Student: The target is the polymerase nucleotidyl transferase domain-containing protein from Archaea.

Target sequence: MRVLDEWVERAKMIEGWRGWSRKIADAAADVLGDDVEVYVFGSAPRGEAIAASDVDILIVKENVPSEKSNRTEIKLEIERKAGLPKTHPFEIHIVDREEAVTYINHIRESLIRVR

Starting nanobody: QVQLVESGGGLVQAGDSLRLSCAASGRTFSGYSMGWFRQALGKEREFVAVINWNGGSTYYTDSVKGRFTISRDNAKNTVYLQMNSLKPEDTAVYYCARVRAFLSSTPRYQELADYWGQGTQVTVSS

The predicted pose of the binder on its target:
Amino acid sequence: MRVLDEWVERAKMIEGWRGWSRKIADAAADVLGDDVEVYVFGSAPRGEAIAASDVDILIVKENVPSEKSNRTEIKLEIERKAGLPKTHPFEIHIVDREEAVTYINHIRESLIRVR
Amino acid sequence: QVQLVESGGGLVQAGDSLRLSCAASGRTFSGYSMGWFRQALGKEREFVAVINWNGGSTYYTDSVKGRFTISRDNAKNTVYLQMNSLKPEDTAVYYCARVRAFLSSTPRYQELADYWGQGTQVTVSS
Repeated sequence: MRVLDEWVERAKMIEGWRGWSRKIADAAADVLGDDVEVYVFGSAPRGEAIAASDVDILIVKENVPSEKSNRTEIKLEIERKAGLPKTHPFEIHIVDREEAVTYINHIRESLIRVR
Repeated sequence: QVQLVESGGGLVQAGDSLRLSCAASGRTFSGYSMGWFRQALGKEREFVAVINWNGGSTYYTDSVKGRFTISRDNAKNTVYLQMNSLKPEDTAVYYCARVRAFLSSTPRYQELADYWGQGTQVTVSS
């Protein structure tokens, strides 16, 4: 894939962030359980995203493993189940409730609940 | 807190079938993945099977694929392991566990378990 084609595909995914975030939320529930909460924040829900932007996804689950390697495996499984390609604009953050408070305090105005 | 109680173990002959049950009590059974593990004498506890919260996804260790089936009944807070075509190498104490995530593969499945049952002995004679 040429570099230009990669930027076009990225921009298409950002434009379609609502559909993709739903797929990610469904995958998160499959992997972590039906009580996960999923939010989108950043420039995409504000209507300010450009091709270089990330679409931030916050996944909140009460009993999340604390070890980074376990969270990385969970993230990769969610990406696979959601049908995300290897290269994509979605930044997936997996946190427990205490960590979520920190994120929410930083991002209040643009948080959209998907699940 | 979660309590897990296995039942259905016993002594059987090679080729026989057994069905293990794991009854859960306490908070939040129906929203979590559940797994079966086993430990043979002198060996480390090993992953056998896992099922996600709604039963839509299952994953098995290679040595039991096609012979064992994990299932769940969320109305009864119970997870099952149907074990067919049992072999002497299936002899072990079988443990039910609540698992914090469903993964289609990992060498670290024991690290994802947060609650364990007491275990039930399965012995398969030749």

Every structure and binding verdict here comes from prediction rather than measurement.

In the first trial, would you expect the binder replacements Gly56Asp, Ser105Leu and Arg108Asn to loosen its hold?

Tutor: Yes, the predicted hold loosens greatly. Binder Arg108 in CDR3 starts with hydrogen bonds to target Ser69 and Asn70 and a salt bridge to Glu73, while the other two positions have no steady partner. The variant has no reliable pose, so the cause is unclear.

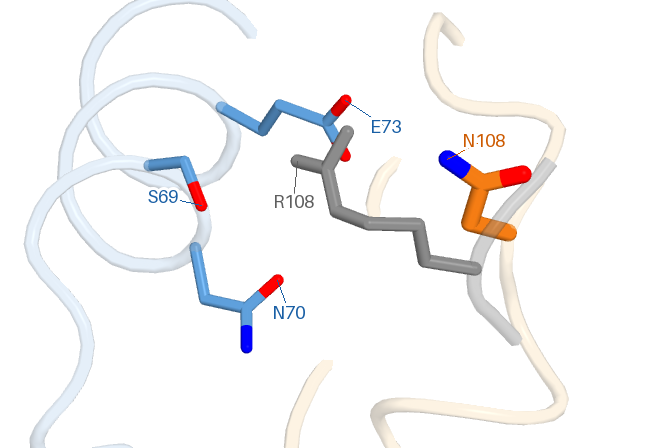
Arg108Asn is overlaid on the earlier pose, with the old side chain gray, the new orange, and target Ser69, Asn70 and Glu73 blue. Each close-up shows one of several predicted models, with close polar atoms joined by dashes; the description keeps to bonds found in a majority of the models.

Student: Is Ser104Tyr with Thr106Asp and Arg108Asn an upgrade or a downgrade?

Tutor: A large predicted downgrade, with no dependable placement. Binder Ser104 and Thr106 originally hydrogen-bond to target Glu77 and Glu73, respectively. Adding an acid while removing arginine beside that acidic helix may cause repulsion.

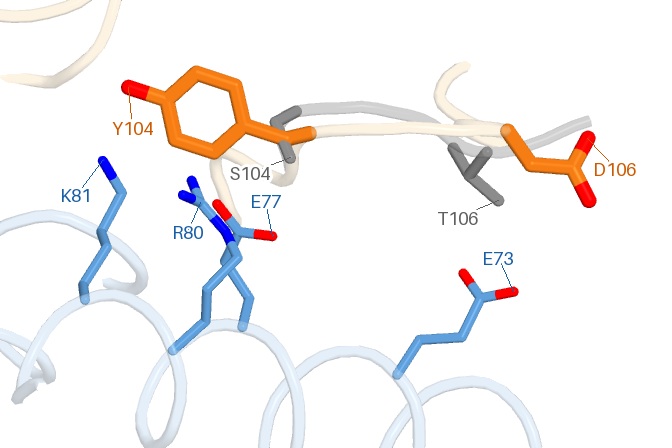
Ser104Tyr and Thr106Asp are overlaid on the earlier pose near target Glu73 and Glu77.

Student: Would Asn52Asp, Phe102Gly and Ser104Asp help the binder engage?

Tutor: No, they are predicted to hinder it severely, leaving the pose uncertain. The binder loses the ring that rests against target Lys81, and acids replace its hydrogen-bond partners for target Asp30 and Glu77. Lost packing and repulsion could both contribute.

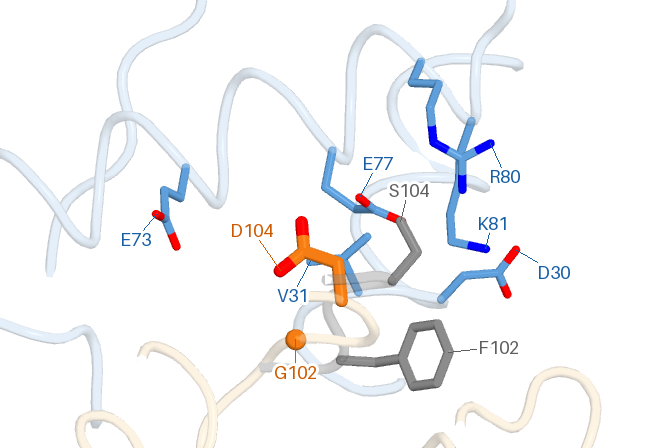
Phe102Gly and Ser104Asp are overlaid on the earlier pose near target Val31, Glu77 and Lys81.

Student: Would Tyr32Trp loosen the hold?

Tutor: Yes, sharply, in the prediction. Binder Tyr32 in CDR1 lies against target Lys61. The larger indole may not fit there, though no trustworthy pose emerges to show it.

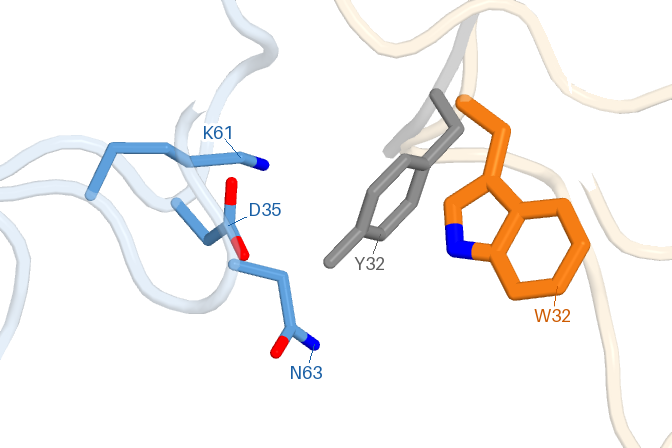
Tyr32Trp is shown with target Asp35, Lys61 and Asn63.

Student: For binding, is Asn54Asp with Phe102Tyr an upgrade or a downgrade?

Tutor: A steep computed downgrade, with no settled pose. Binder Asn54 grazes target Asp30, so an acid there may be repelled. Binder Phe102 pairs backbones with target Val31, and an added hydroxyl might disturb its seating.

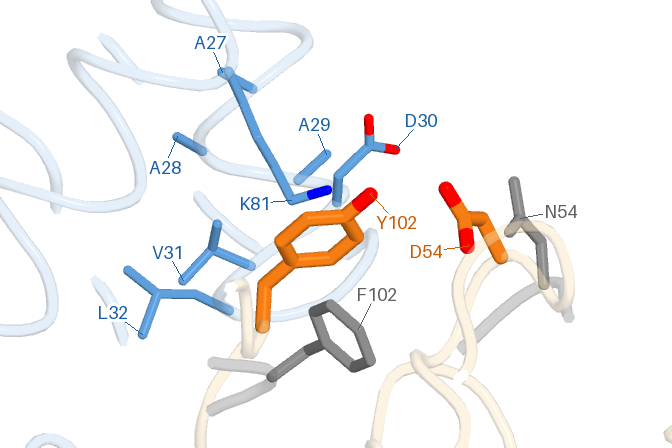
Phe102Tyr and Asn54Asp are overlaid on the earlier pose near target Asp30, Val31 and Lys81.

Student: Would Arg108Asn alone help engagement?

Tutor: No, predicted engagement seems unaffected, so it is not kept. Asparagine gives up the contacts with target Ser69, Asn70 and Glu73, and binder Asp114 loses its bond to target Asn63. These appear dispensable, so the first two trials probably suffer from their other replacements or from the combinations.

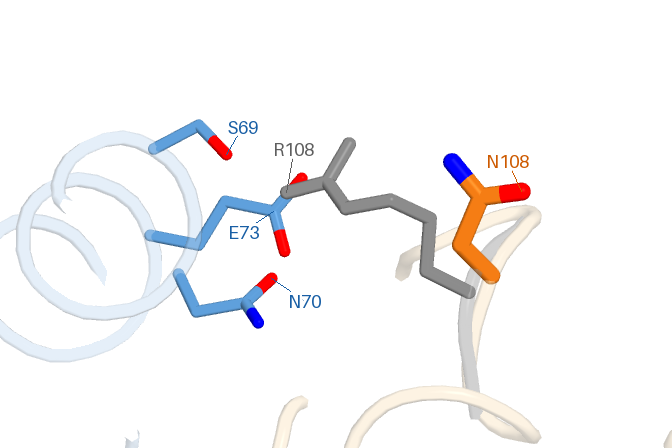
Arg108Asn is shown with target Ser69, Asn70 and Glu73.

Student: Would you expect Leu103Tyr with Asp114Glu to loosen the hold?

Tutor: Yes, the modelled hold is far looser, and the pose is unresolved. Binder Leu103 nestles against Glu73, Ile74 and Glu77 on the target helix, where tyrosine may be too bulky. Lengthening binder Asp114 could also disturb its bond to target Asn63.

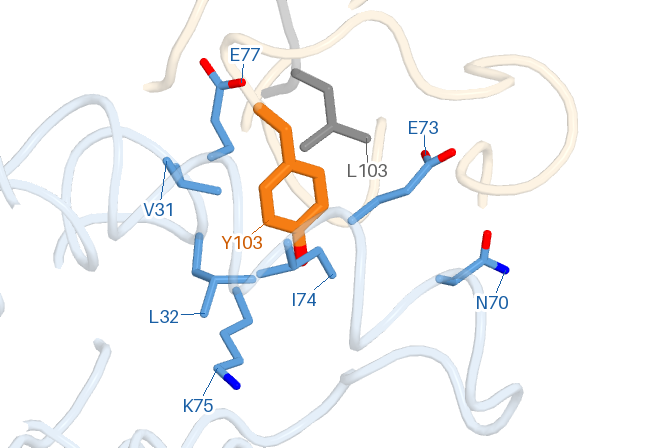
Leu103Tyr is overlaid on the earlier pose near target Glu73, Ile74 and Glu77.

Student: Is the Tyr32Leu, Arg100Ile and Leu112Ser variant an upgrade or a downgrade?

Tutor: A predicted downgrade. Binder Ile100 meets target Val64 and Pro65, where arginine meets Asn63 and Pro65. However, binder positions 32 and 112 let go of target Lys61 and Asn70, and binder Thr106 loses its bond to target Glu73. The lost packing may outweigh anything isoleucine offers.

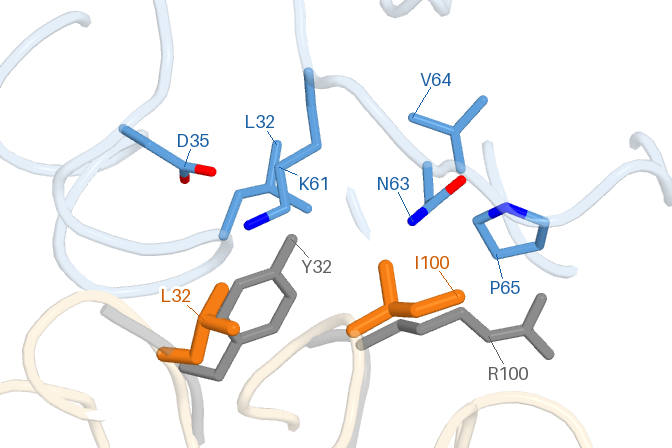
Arg100Ile and Tyr32Leu are shown with target Lys61, Val64 and Pro65.

Student: Would Arg100Gly, Ala101Val and Phe102Trp help engagement?

Tutor: No, they are expected to hinder it. Glycine removes the side chain lying along target Asn63 and Pro65, while the others add bulk near target Ile74 and Lys81. Without a credible pose, lost packing and crowding remain guesses.

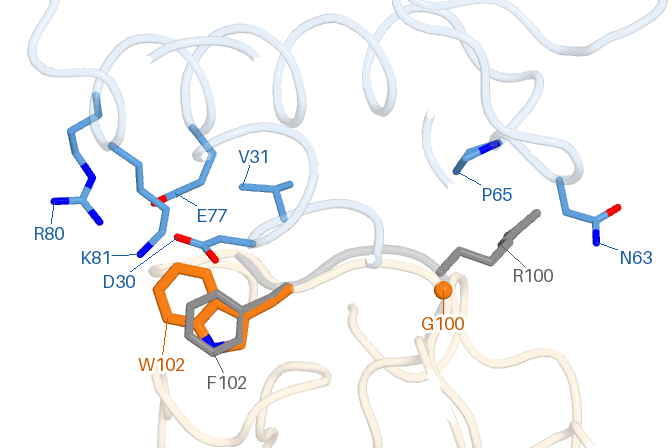
Phe102Trp and Arg100Gly are shown with target Val31, Asn63, Pro65 and Lys81.

Student: Would Thr106Gly loosen the hold?

Tutor: No, it greatly tightens the predicted hold, and this becomes the working design. The hydrogen bond from binder Thr106 to target Glu73 disappears, as does that from binder Asp114 to target Asn63, so contacts don't explain the gain. Perhaps glycine lets CDR3 bend with less strain.

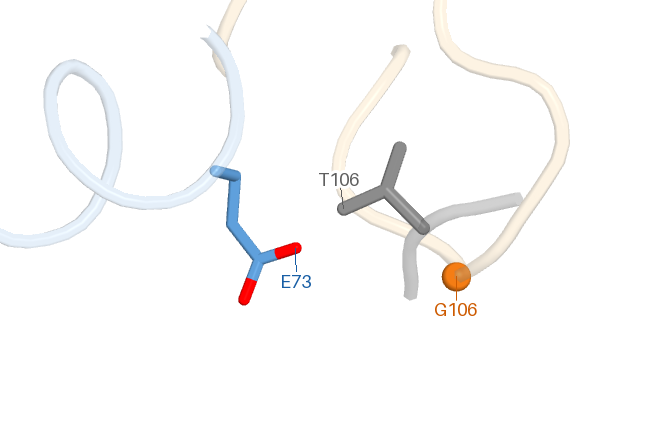
Thr106Gly is shown with target Glu73.

Student: On that background, is Trp53Ser with Ser104Tyr an upgrade or a downgrade?

Tutor: A large predicted downgrade, without a reliable pose. Binder Trp53 in CDR2 bonds to the backbone of target Ala29 and covers Gly33 and Asp34, while binder Ser104 bonds to target Glu77 and Arg80. Disturbing both patches together may be too much.

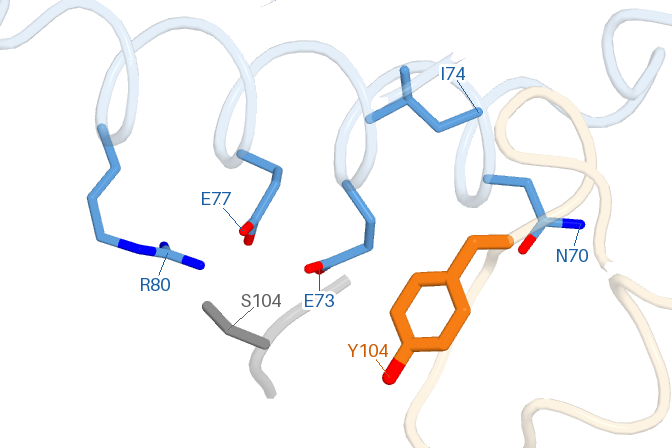
Ser104Tyr is overlaid on the earlier pose near target Glu77 and Arg80.

Student: Would Trp53Ser with Arg100Leu help engagement?

Tutor: Yes, it is predicted to help, and both join the working design. Binder Leu100 keeps contact with target Asn63 and Pro65 and adds Val64, plausibly suiting this partly nonpolar loop. Binder Gly31 and Tyr32 gain hydrogen bonds to target Lys61 and Asn63. Meanwhile, binder Ser53 only skims the tryptophan's old patch, and Ser57 loses its bond to target Lys81.

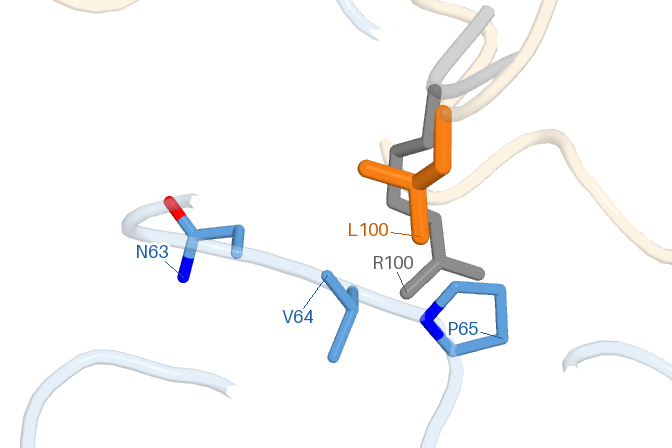
Arg100Leu is shown with target Asn63, Val64 and Pro65.

Student: Would Ser104Tyr alone now loosen the hold?

Tutor: No, the computed hold is about unchanged, and serine stays. Tyrosine trades hydrogen bonds with target Glu77 for glancing contact, and binder Tyr32 loses its bond to the backbone of target Asn63. This variant differs from the much poorer Trp53Ser and Ser104Tyr variant only by Arg100Leu, suggesting that leucine steadies the interface.

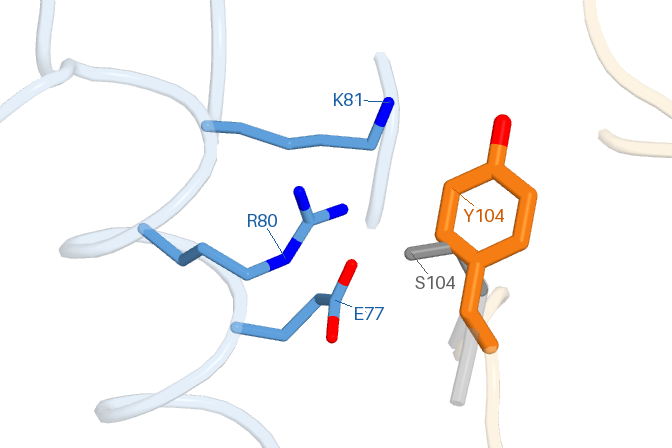
Ser104Tyr is shown with target Glu77, Arg80 and Lys81.

Student: Is Phe102His an upgrade or a downgrade?

Tutor: A modelled downgrade. Histidine keeps the backbone bond to target Val31 and leans on that residue instead of Lys81. Binder Tyr32 again loses its bond to target Asn63. The polar ring may suit this spot less well.

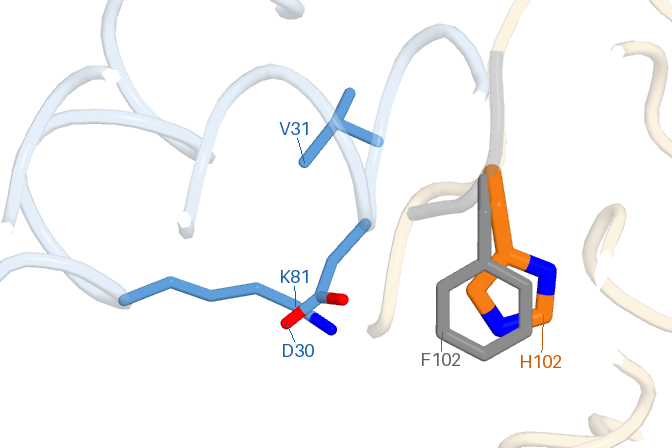
Phe102His is shown with target Asp30, Val31 and Lys81.

Student: Would Asn52Arg, Ser104Lys and Leu112Gln help engagement?

Tutor: No, predicted engagement suffers badly. Binder Arg52 keeps the bond to the backbone of target Asp30 and adds a salt bridge to that residue. But binder Lys104 loses the bonds to target Glu77 and sits near positive Lys81, while binder Gln112 only brushes target Asn70. Repulsion and poorer packing may outweigh the bridge.

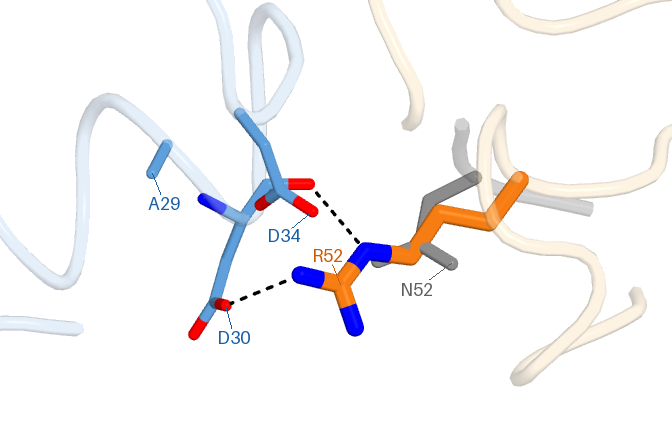
Asn52Arg is shown with target Ala29, Asp30 and Asp34.

Student: Would you expect Phe102Thr to loosen the hold?

Tutor: No, the predicted hold is much the same, and phenylalanine stays. Threonine loses the packing against target Lys81 but preserves the backbone bond to Val31. New bonds from binder Ser53 and Tyr59 to target Asp34 and Lys81 may compensate, so a ring seems optional here.

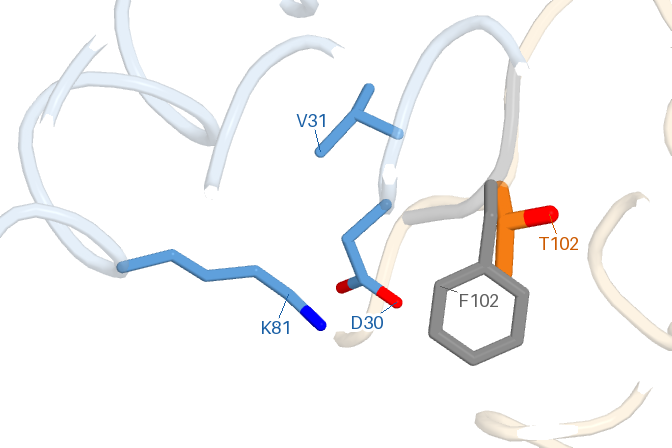
Phe102Thr is shown with target Asp30, Val31 and Lys81.

Student: Is the Gly31Leu, Ser33Pro and Gln110Asn variant an upgrade or a downgrade?

Tutor: A predicted upgrade, and all three are kept. Binder Leu31 retains the backbone bond to target Lys61 and adds packing against Asp35. Binder Pro33, like serine, only grazes the target near Val31, but may stiffen CDR1. Binder position 110 has no steady contact either way, and Tyr32 loses its bond to the backbone of target Asn63. No single replacement can take the credit.

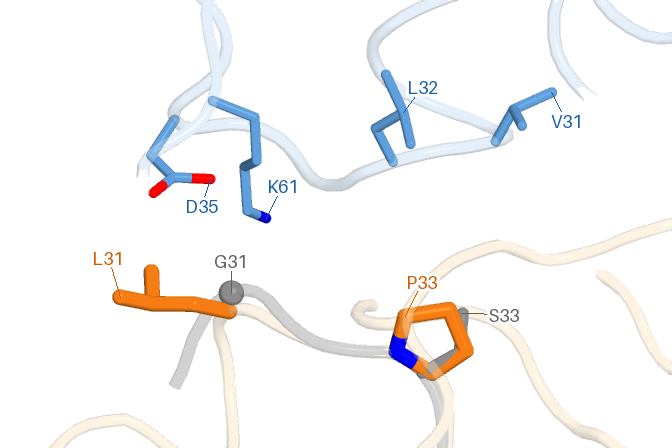
Gly31Leu and Ser33Pro are shown with target Val31, Leu32, Asp35 and Lys61.

Student: Which design comes out best overall?

Tutor: This one, predicted to bind far better than the start. It carries Gly31Leu, Ser33Pro, Trp53Ser, Arg100Leu, Thr106Gly and Gln110Asn.

Final sequence: QVQLVESGGGLVQAGDSLRLSCAASGRTFSLYPMGWFRQALGKEREFVAVINSNGGSTYYTDSVKGRFTISRDNAKNTVYLQMNSLKPEDTAVYYCARVLAFLSSGPRYNELADYWGQGTQVTVSS

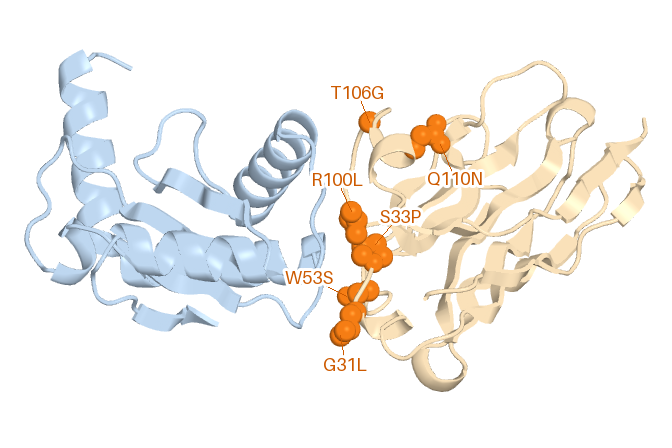
The final complex shows the target pale blue, the binder pale orange and the changed side chains as orange spheres.

Student: What does this target want from a binder?

Tutor: The predictions favor moderately sized nonpolar side chains in CDR3: Leu100 along the target loop from Asn63 to Pro65, Ala101 and Leu103 against the target helix around Ile74, and Leu112 by target Pro65 and Asn70. They also favor glycine at binder position 106 and, in CDR1, Tyr32 flanked by leucine and proline near target Lys61.

Hydrogen bonds run from binder Asn52 to the backbone of target Asp30, from the backbone of binder position 102 to target Val31, and from binder Ser104 to target Glu77 and Arg80. Phenylalanine or threonine serves at 102, while the salt bridge from binder Arg108 appears optional.

The predictions disfavor tryptophan at binder position 32 and histidine at 102. Less certainly, since the evidence comes from combined replacements, they disfavor extra bulk at 103, either charge at 104, and acids facing target Asp30, Glu73 or Glu77.